# Mutating a minibinder against a bacterial ATP-grasp domain

The target, a bacterial ATP-grasp domain-containing protein: MAEQYIAGREIYVSVIGNQRLQTYTPWELVIEKLPEGAPNIATSKLKWDPAYQEKVGVVTKAADLDKEMREKLKRLSKRIYRTLFLSGYARLDYRVTDDGQIYLLEANPNSQIARDEDFADSAKHSGLDYESLLQKIITLGLSYRGGA

The starting binder, 79 residues long: GEKRFEKENFTLFRDSDGDYVLIARLRSKDKSKLPALAVLFSENKLSESLEILRQRFKEYGLDDEFKEFKEAVKEFRKQ

Folding the sequences together gives this model.
Amino acid sequence: MAEQYIAGREIYVSVIGNQRLQTYTPWELVIEKLPEGAPNIATSKLKWDPAYQEKVGVVTKAADLDKEMREKLKRLSKRIYRTLFLSGYARLDYRVTDDGQIYLLEANPNSQIARDEDFADSAKHSGLDYESLLQKIITLGLSYRGGA
Amino acid sequence: GEKRFEKENFTLFRDSDGDYVLIARLRSKDKSKLPALAVLFSENKLSESLEILRQRFKEYGLDDEFKEFKEAVKEFRKQ
């Protein structure tokens, strides 16, 4: 049976740390050429097919969220990170519905951290340049003592 | 504090705003990924959220674990 669709916004929250956790600016995947009424769902084709992405106008950018939702996502992200025994860094991919339900779609402990990818862009938006981000990740790897 | 219900595969609690939060570590048939399931929902969305969760548990072959989760939700709500 086909995967059930959850209407809403696709939000990414990058989390970094072993014990003390920090989140970076929530990032959003937006489909700019999506017809009115069409499902706003990220599929494998949408995420990994550049030709399809250009066809439907996929961009990623800082999510426009009110303060309450930003704080709720920050708190939830840190709790999920701890509950899943993650360390170092991870990106959490969510679906946020118009009525405020939050669904974790995926936890990515090996998310892409290359320059100009979503993780690095969210860190840069939060005031951490790429070289400093890499240094922080290396330092967290050297000091890691938790179980996974 | 915060009331929690802990099982081998999931944690269920209420957050500071009164919403239910489920966090589950799922067994993966594909060991290359760390599958997880988390849902934040209000009480009046319980039925909708349970159906979405049922489908996600089924995708991972975890129908029995979903039955255990439903039972845990019933226990949590009795209090």

The site combined a target helix, carrying Lys72, Arg79, Ile80 and Leu84, with a strand around Ile102 and Leu104. In the starting model, the binder's fourth strand paired with that target strand, while its sheet covered the helix. All structures and outcomes here were computed, by comparing predicted interfaces, and none was measured. Mutated positions always belong to the binder.

## Asp15→Tyr + Phe41→Asn

The predicted binding call for this pair was a large loss. Asp15 had grazed the target's Lys72, and Phe41 had rested against its Gln101. The mutant could not be placed reliably, leaving the cause open.

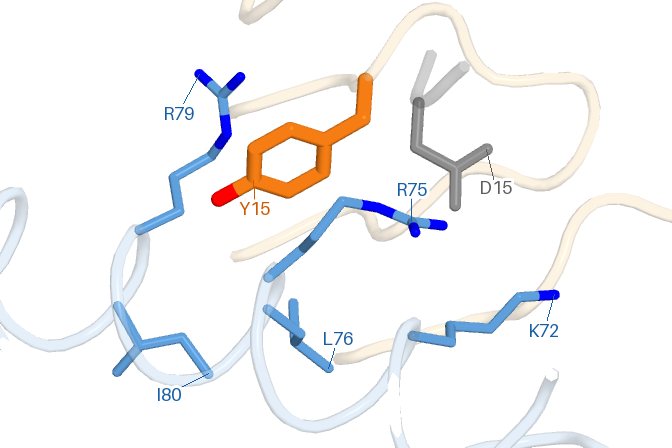
Asp15→Tyr, overlaid on the earlier pose near Lys72, Arg75 and Arg79, with the old side chain gray, the new one orange and target residues blue. In every panel, a dashed line is a polar contact in that particular model; only those that persist from model to model count as bonds in the text.

## Phe13→Glu + Asp17→Gln + Ala24→Val + Arg25→Val

With these introduced, predicted affinity held steady. Glu13 gained a salt bridge to the target's Arg79, but the binder's Glu2 lost its own, and Gln17 gave up the bridge to target Lys72. Val25 kept target Leu84 but not Phe85, and Val24 made no lasting contact. Gains and losses may have cancelled.

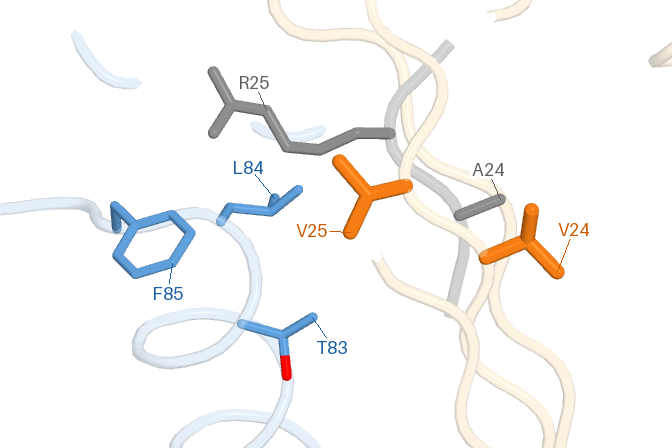
Arg25→Val and Ala24→Val beside target Thr83, Leu84 and Phe85.

## Ala36→Tyr + Leu40→Trp

When these went in, predicted affinity fell. Ala36 had touched target Leu84, while Leu40 lay against Lys72 and Ile102, hydrogen-bonding to the latter's backbone. No dependable pose emerged; large rings may have crowded the paired strands.

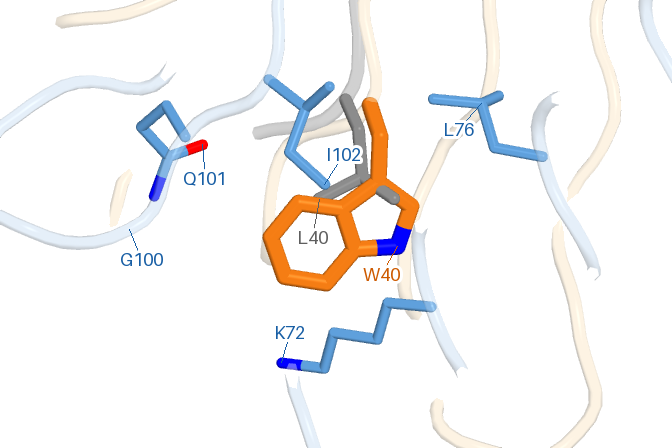
Leu40→Trp among target Lys72, Leu76 and Ile102.

## Phe13→Tyr + Ser16→Asp + Val21→Leu + Arg56→Asn

Versus the running best, this mutant was predicted to bind worse. Phe13 had leaned on target Arg79, whereas Ser16, Val21 and Arg56 only brushed the target. With the new pose uncertain, the contacts offered no explanation.

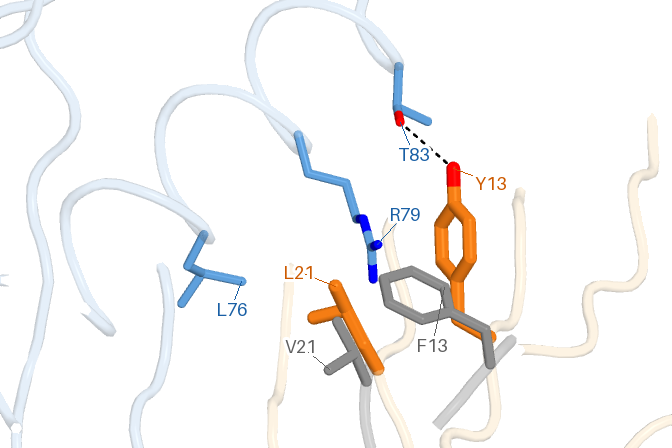
Phe13→Tyr and Val21→Leu near target Leu76, Arg79 and Thr83.

## Phe13→Asp + Asp17→Trp + Leu34→Ser + Ala38→Phe

The predicted call here was little change in binding. Asp13 formed a salt bridge with target Arg79, Trp17 traded its bridge for broad contact along the helix, and Phe38 extended to target Thr83 and Leu84 while keeping its backbone bond to Leu104. However, Ser34 let go of target Leu86, and the binder's Glu2 and Lys33 lost their salt bridges, perhaps offsetting the added contact.

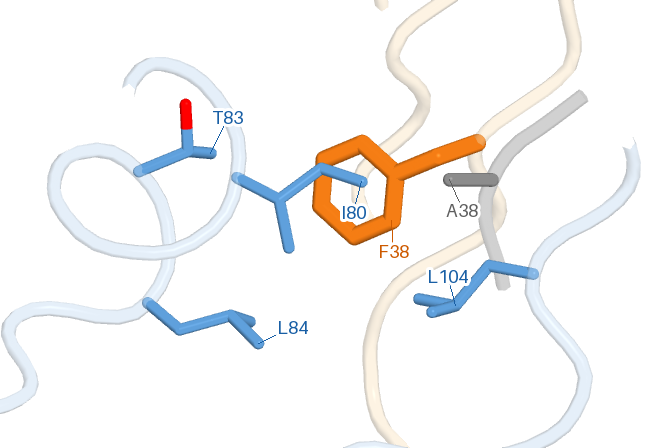
Ala38→Phe against target Ile80, Thr83, Leu84 and Leu104.

## Ser16→Tyr + Glu59→Asn

Carrying these, the modelled complex appeared about as stable as the running best. Asn59 removed a negative charge near target Glu3, and Tyr16 lost serine's faint contact with target Arg75. Both positions seemed peripheral.

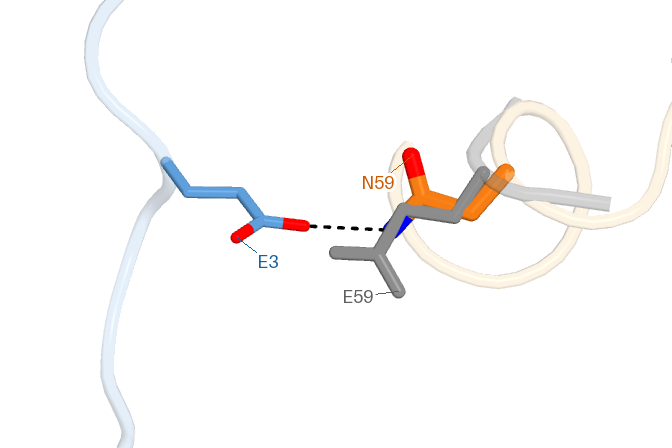
Glu59→Asn near target Glu3.

## Asp19→Tyr + Val21→Met

The computed binding call was a loss. Asp19 had formed a salt bridge with target Lys72, which tyrosine cannot replace, and Val21 had sat just within reach of Leu76. Lost charge pairing or crowding could be responsible, but the mutant's placement was unresolved.

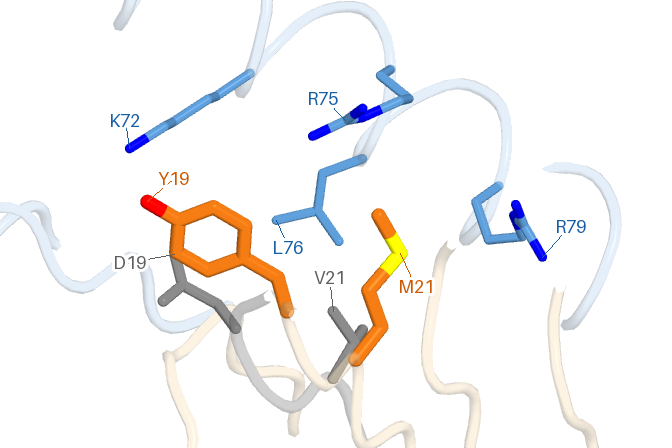
Val21→Met and Asp19→Tyr by target Lys72, Arg75 and Leu76.

## Phe13→Val + Asp17→Tyr + Asp30→Glu + Leu40→Met

With these introduced, predicted affinity rose, and the mutant became the running best. Met40 kept leucine's contacts and also reached target Leu76, as did the binder's unchanged Val21. Flexible, nonpolar methionine plausibly fitted the space between helix and strand better.

Tyr17 lay against target Arg75, giving up both the bridge to Lys72 and an unfavorable approach to Glu68. Val13 still met target Arg79, and Glu30 stayed clear. No single mutation could claim the gain.

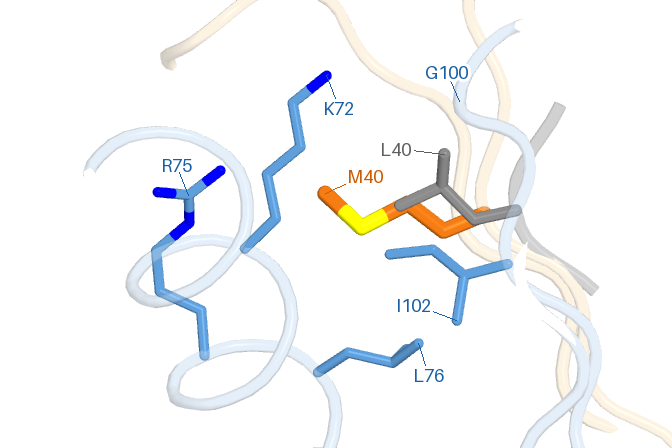
Leu40→Met among target Lys72, Leu76 and Ile102.

## Met40→Trp + Lys45→Asn

When these entered the binder, predicted affinity dropped. Met40 had nestled by target Leu76 and Ile102, and Lys45 had made a salt bridge to Asp99. Tryptophan at 40 again came with an unreliable pose, suggesting excess bulk, although the lost charge could also have mattered.

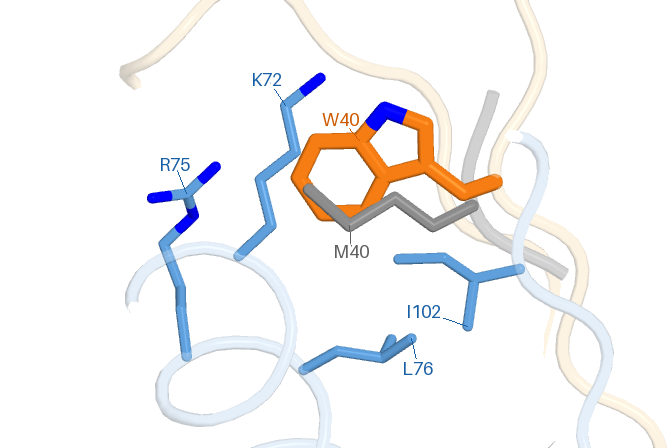
Met40→Trp near target Lys72, Leu76 and Ile102.

## Arg4→Leu + Met40→His + Gln55→Thr + Arg56→Leu

Versus the running best, this mutant was expected to bind worse. Leu4 removed a positive charge near target Arg79, Thr55 lost a faint contact, and Leu56 shifted to target Ala2. His40 kept methionine's partners, so its contacts did not explain the decline, though a polar ring may suit those largely nonpolar neighbors poorly.

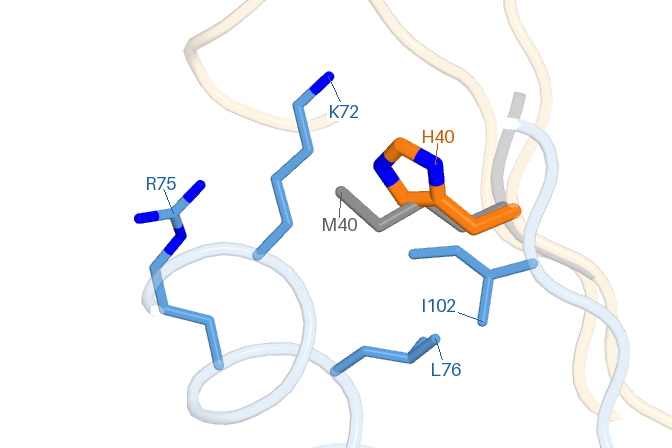
Met40→His among target Lys72, Leu76 and Ile102.

## Arg4→Met + Thr11→Val

This pair was predicted to do little to binding. Met4 removed the same charge near target Arg79 and Val11 settled against Thr83, while the binder's Leu34 slipped off target Leu84. Easing that repulsion was not enough here.

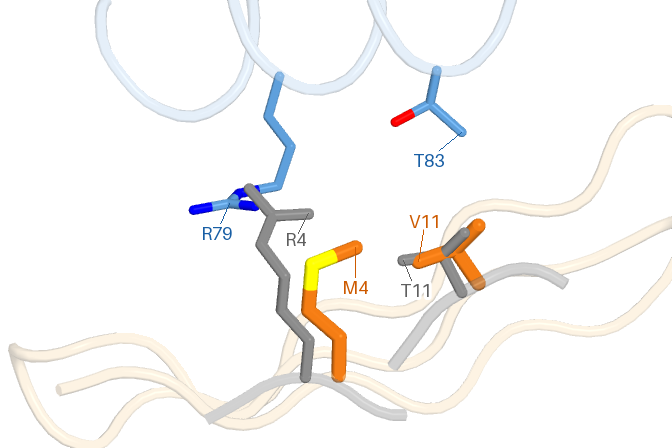
Thr11→Val and Arg4→Met near target Arg79 and Thr83.

## Asp15→Leu + Val21→Phe + Arg25→Leu + Leu34→Gln

Carrying these, the modelled complex appeared less stable than the running best, and the binder sat differently. Leu15 traded a salt bridge with target Arg75 for contact with Arg79 and Thr83. Phe21 and Gln34 lost their grip on the target, and Leu25 retained only Leu84. The shifted pose made individual causes hard to separate.

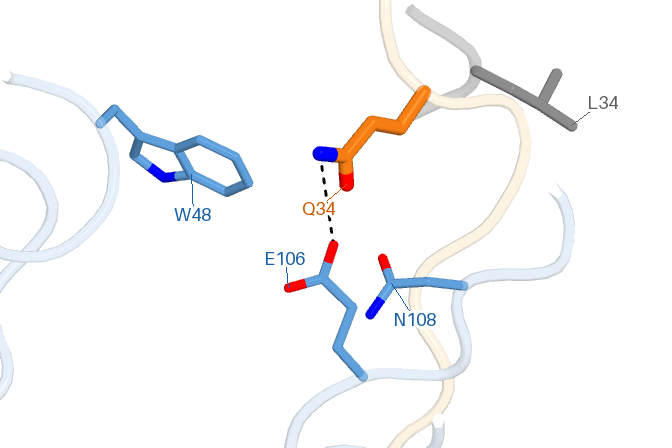
Leu34→Gln near target Trp48, Glu106 and Asn108, with the old binder overlaid on the new pose.

## Arg25→Glu + Glu59→Ile

The predicted call for these was a loss, with no trustworthy pose. Arg25 had stretched over target Leu84 and Phe85, while Glu59 hardly reached the target. Since valine at 25 had been tolerated, a carboxylate beside this greasy patch seemed a likelier problem than losing arginine itself.

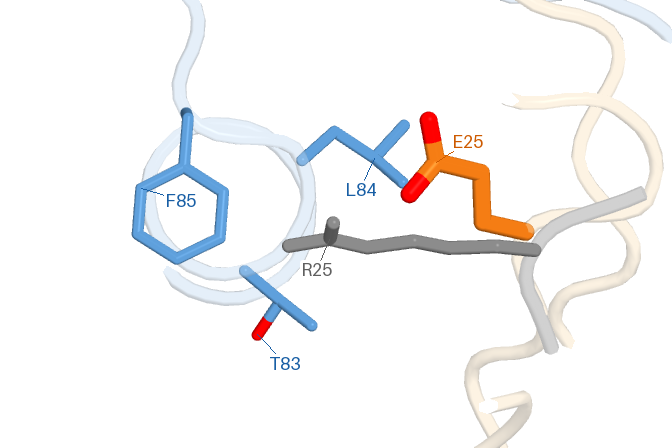
Arg25→Glu beside target Thr83, Leu84 and Phe85.

## Val39→Thr + Ser49→Tyr

With this pair introduced, computed affinity fell. Thr39 kept target Tyr103 and added a hydrogen bond to the Ile102 backbone, while Tyr49 leaned on Gln101 in place of serine's hydrogen bond. The binder's Ile52 and Leu34 lost contact with target Ile6 and Leu84, respectively, which may have outweighed the new bond.

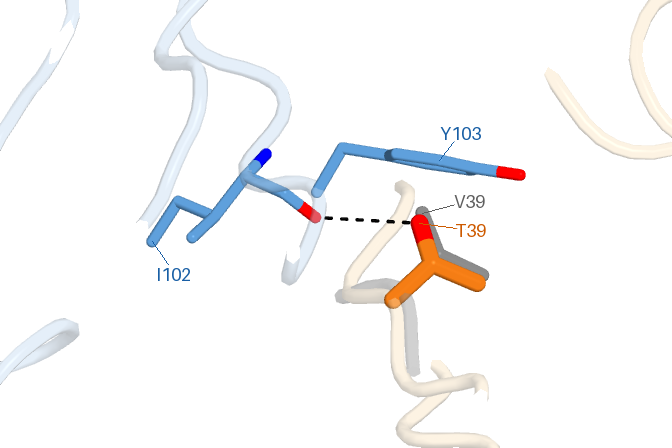
Val39→Thr next to target Ile102 and Tyr103.

## Ser49→Val + Ile52→Tyr

When these went in, predicted affinity rose, making this the running best. Tyr52 met target Ile6 and Tyr103 as isoleucine had, perhaps covering them better with its broad ring. Val49 gave up the hydrogen bond to target Gln101, but the binder's Ser42 gained one to that residue, involving the backbone. The two mutations' contributions were not separated.

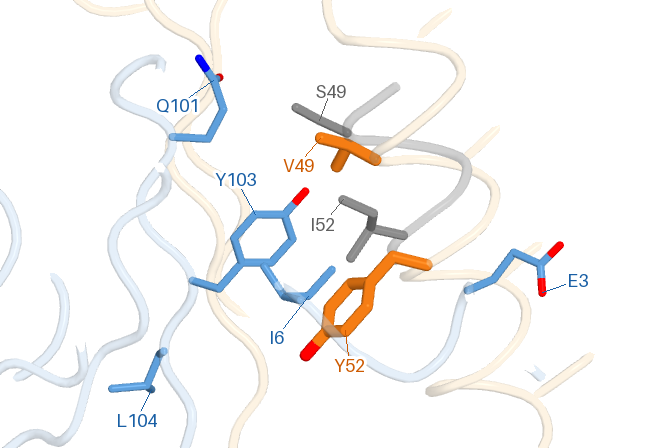
Ile52→Tyr and Ser49→Val near target Ile6, Gln101 and Tyr103.

## Asp15→Ser + Tyr17→Glu + Met40→Gln + Phe41→Leu

Versus the running best, this mutant was predicted to bind far worse, and its pose was uncertain. Asp15 and Phe41 had made little contact, but Tyr17 had covered target Arg75, and Met40 had met Leu76 and Ile102. Glutamine resembles methionine in size, so its polarity was one plausible cause.

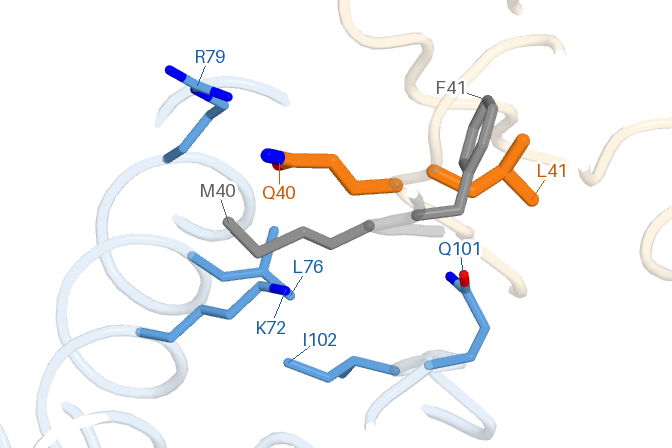
Met40→Gln and Phe41→Leu near target Leu76, Gln101 and Ile102.

## Asp15→Val + Ile23→Lys + Arg25→Leu + Gln55→Lys

The predicted call was sharply reduced binding, without a credible pose. Ile23 had lain against target Arg79, Ile80 and Thr83, so lysine could have buried a charge beside another positive one. The side chains of Arg25 and Gln55 had hydrogen-bonded to the target backbone at Thr83 and Gln4, while Asp15 had lacked a steady partner.

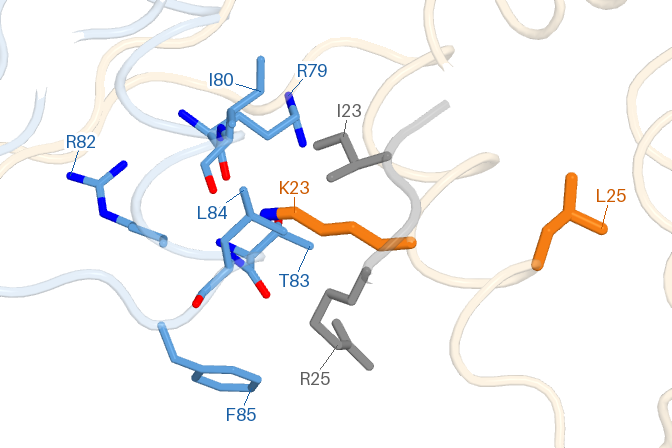
Ile23→Lys and Arg25→Leu, overlaid on the earlier pose near target Arg79, Ile80 and Leu84.

## Arg4→Leu + Leu37→Ala

Carrying these, the modelled complex appeared more stable than the running best, and both were kept. Leu4 removed the like charge near target Arg79, position 37 stayed out of contact, and the binder's Phe41 settled onto target Gln101. Removing Arg4 had not brought a gain in earlier combinations, so the contacts explained this one only partly.

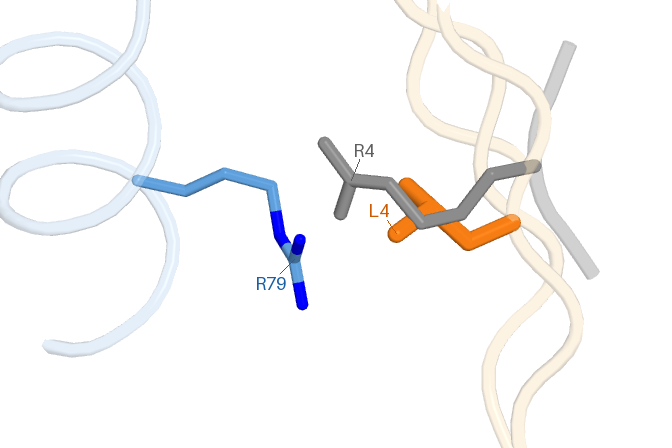
Arg4→Leu near target Arg79.

## The overall best

That last mutant was the best, predicted to bind far better than the start, with a confidently modelled interface. It carried Arg4→Leu + Phe13→Val + Asp17→Tyr + Asp30→Glu + Leu37→Ala + Leu40→Met + Ser49→Val + Ile52→Tyr.

Its sequence: GEKLFEKENFTLVRDSYGDYVLIARLRSKEKSKLPAAAVMFSENKLSEVLEYLRQRFKEYGLDDEFKEFKEAVKEFRKQ

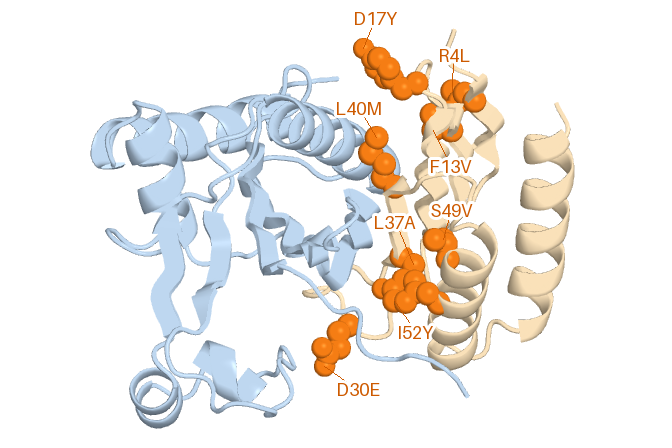
The final complex, with the target pale blue, the binder pale orange and the changed side chains as orange spheres.

## What this target wants

The predictions favored a binder strand paired through positions 38 and 40 with target Leu104 and Ile102. Position 40 seemed to need a flexible nonpolar side chain such as methionine; tryptophan, histidine and glutamine appeared only in poorer mutants.

Against the target helix and its adjoining loop, the favored design used nonpolar Val21, Ile23, Leu34 and Ala36, with Arg25 reaching Phe85. Binder Val39 and aromatic Tyr52 covered target Tyr103. Around the rim, binder Glu2, Asp19 and Lys45 complemented target Arg79, Lys72 and Asp99, and position 4 was uncharged.

The predictions argued against enlarging Val21, putting a charge at 23 or an acid at 25, and replacing Asp15 or Phe41. Those mutations always came with others, so each warning remains an inference.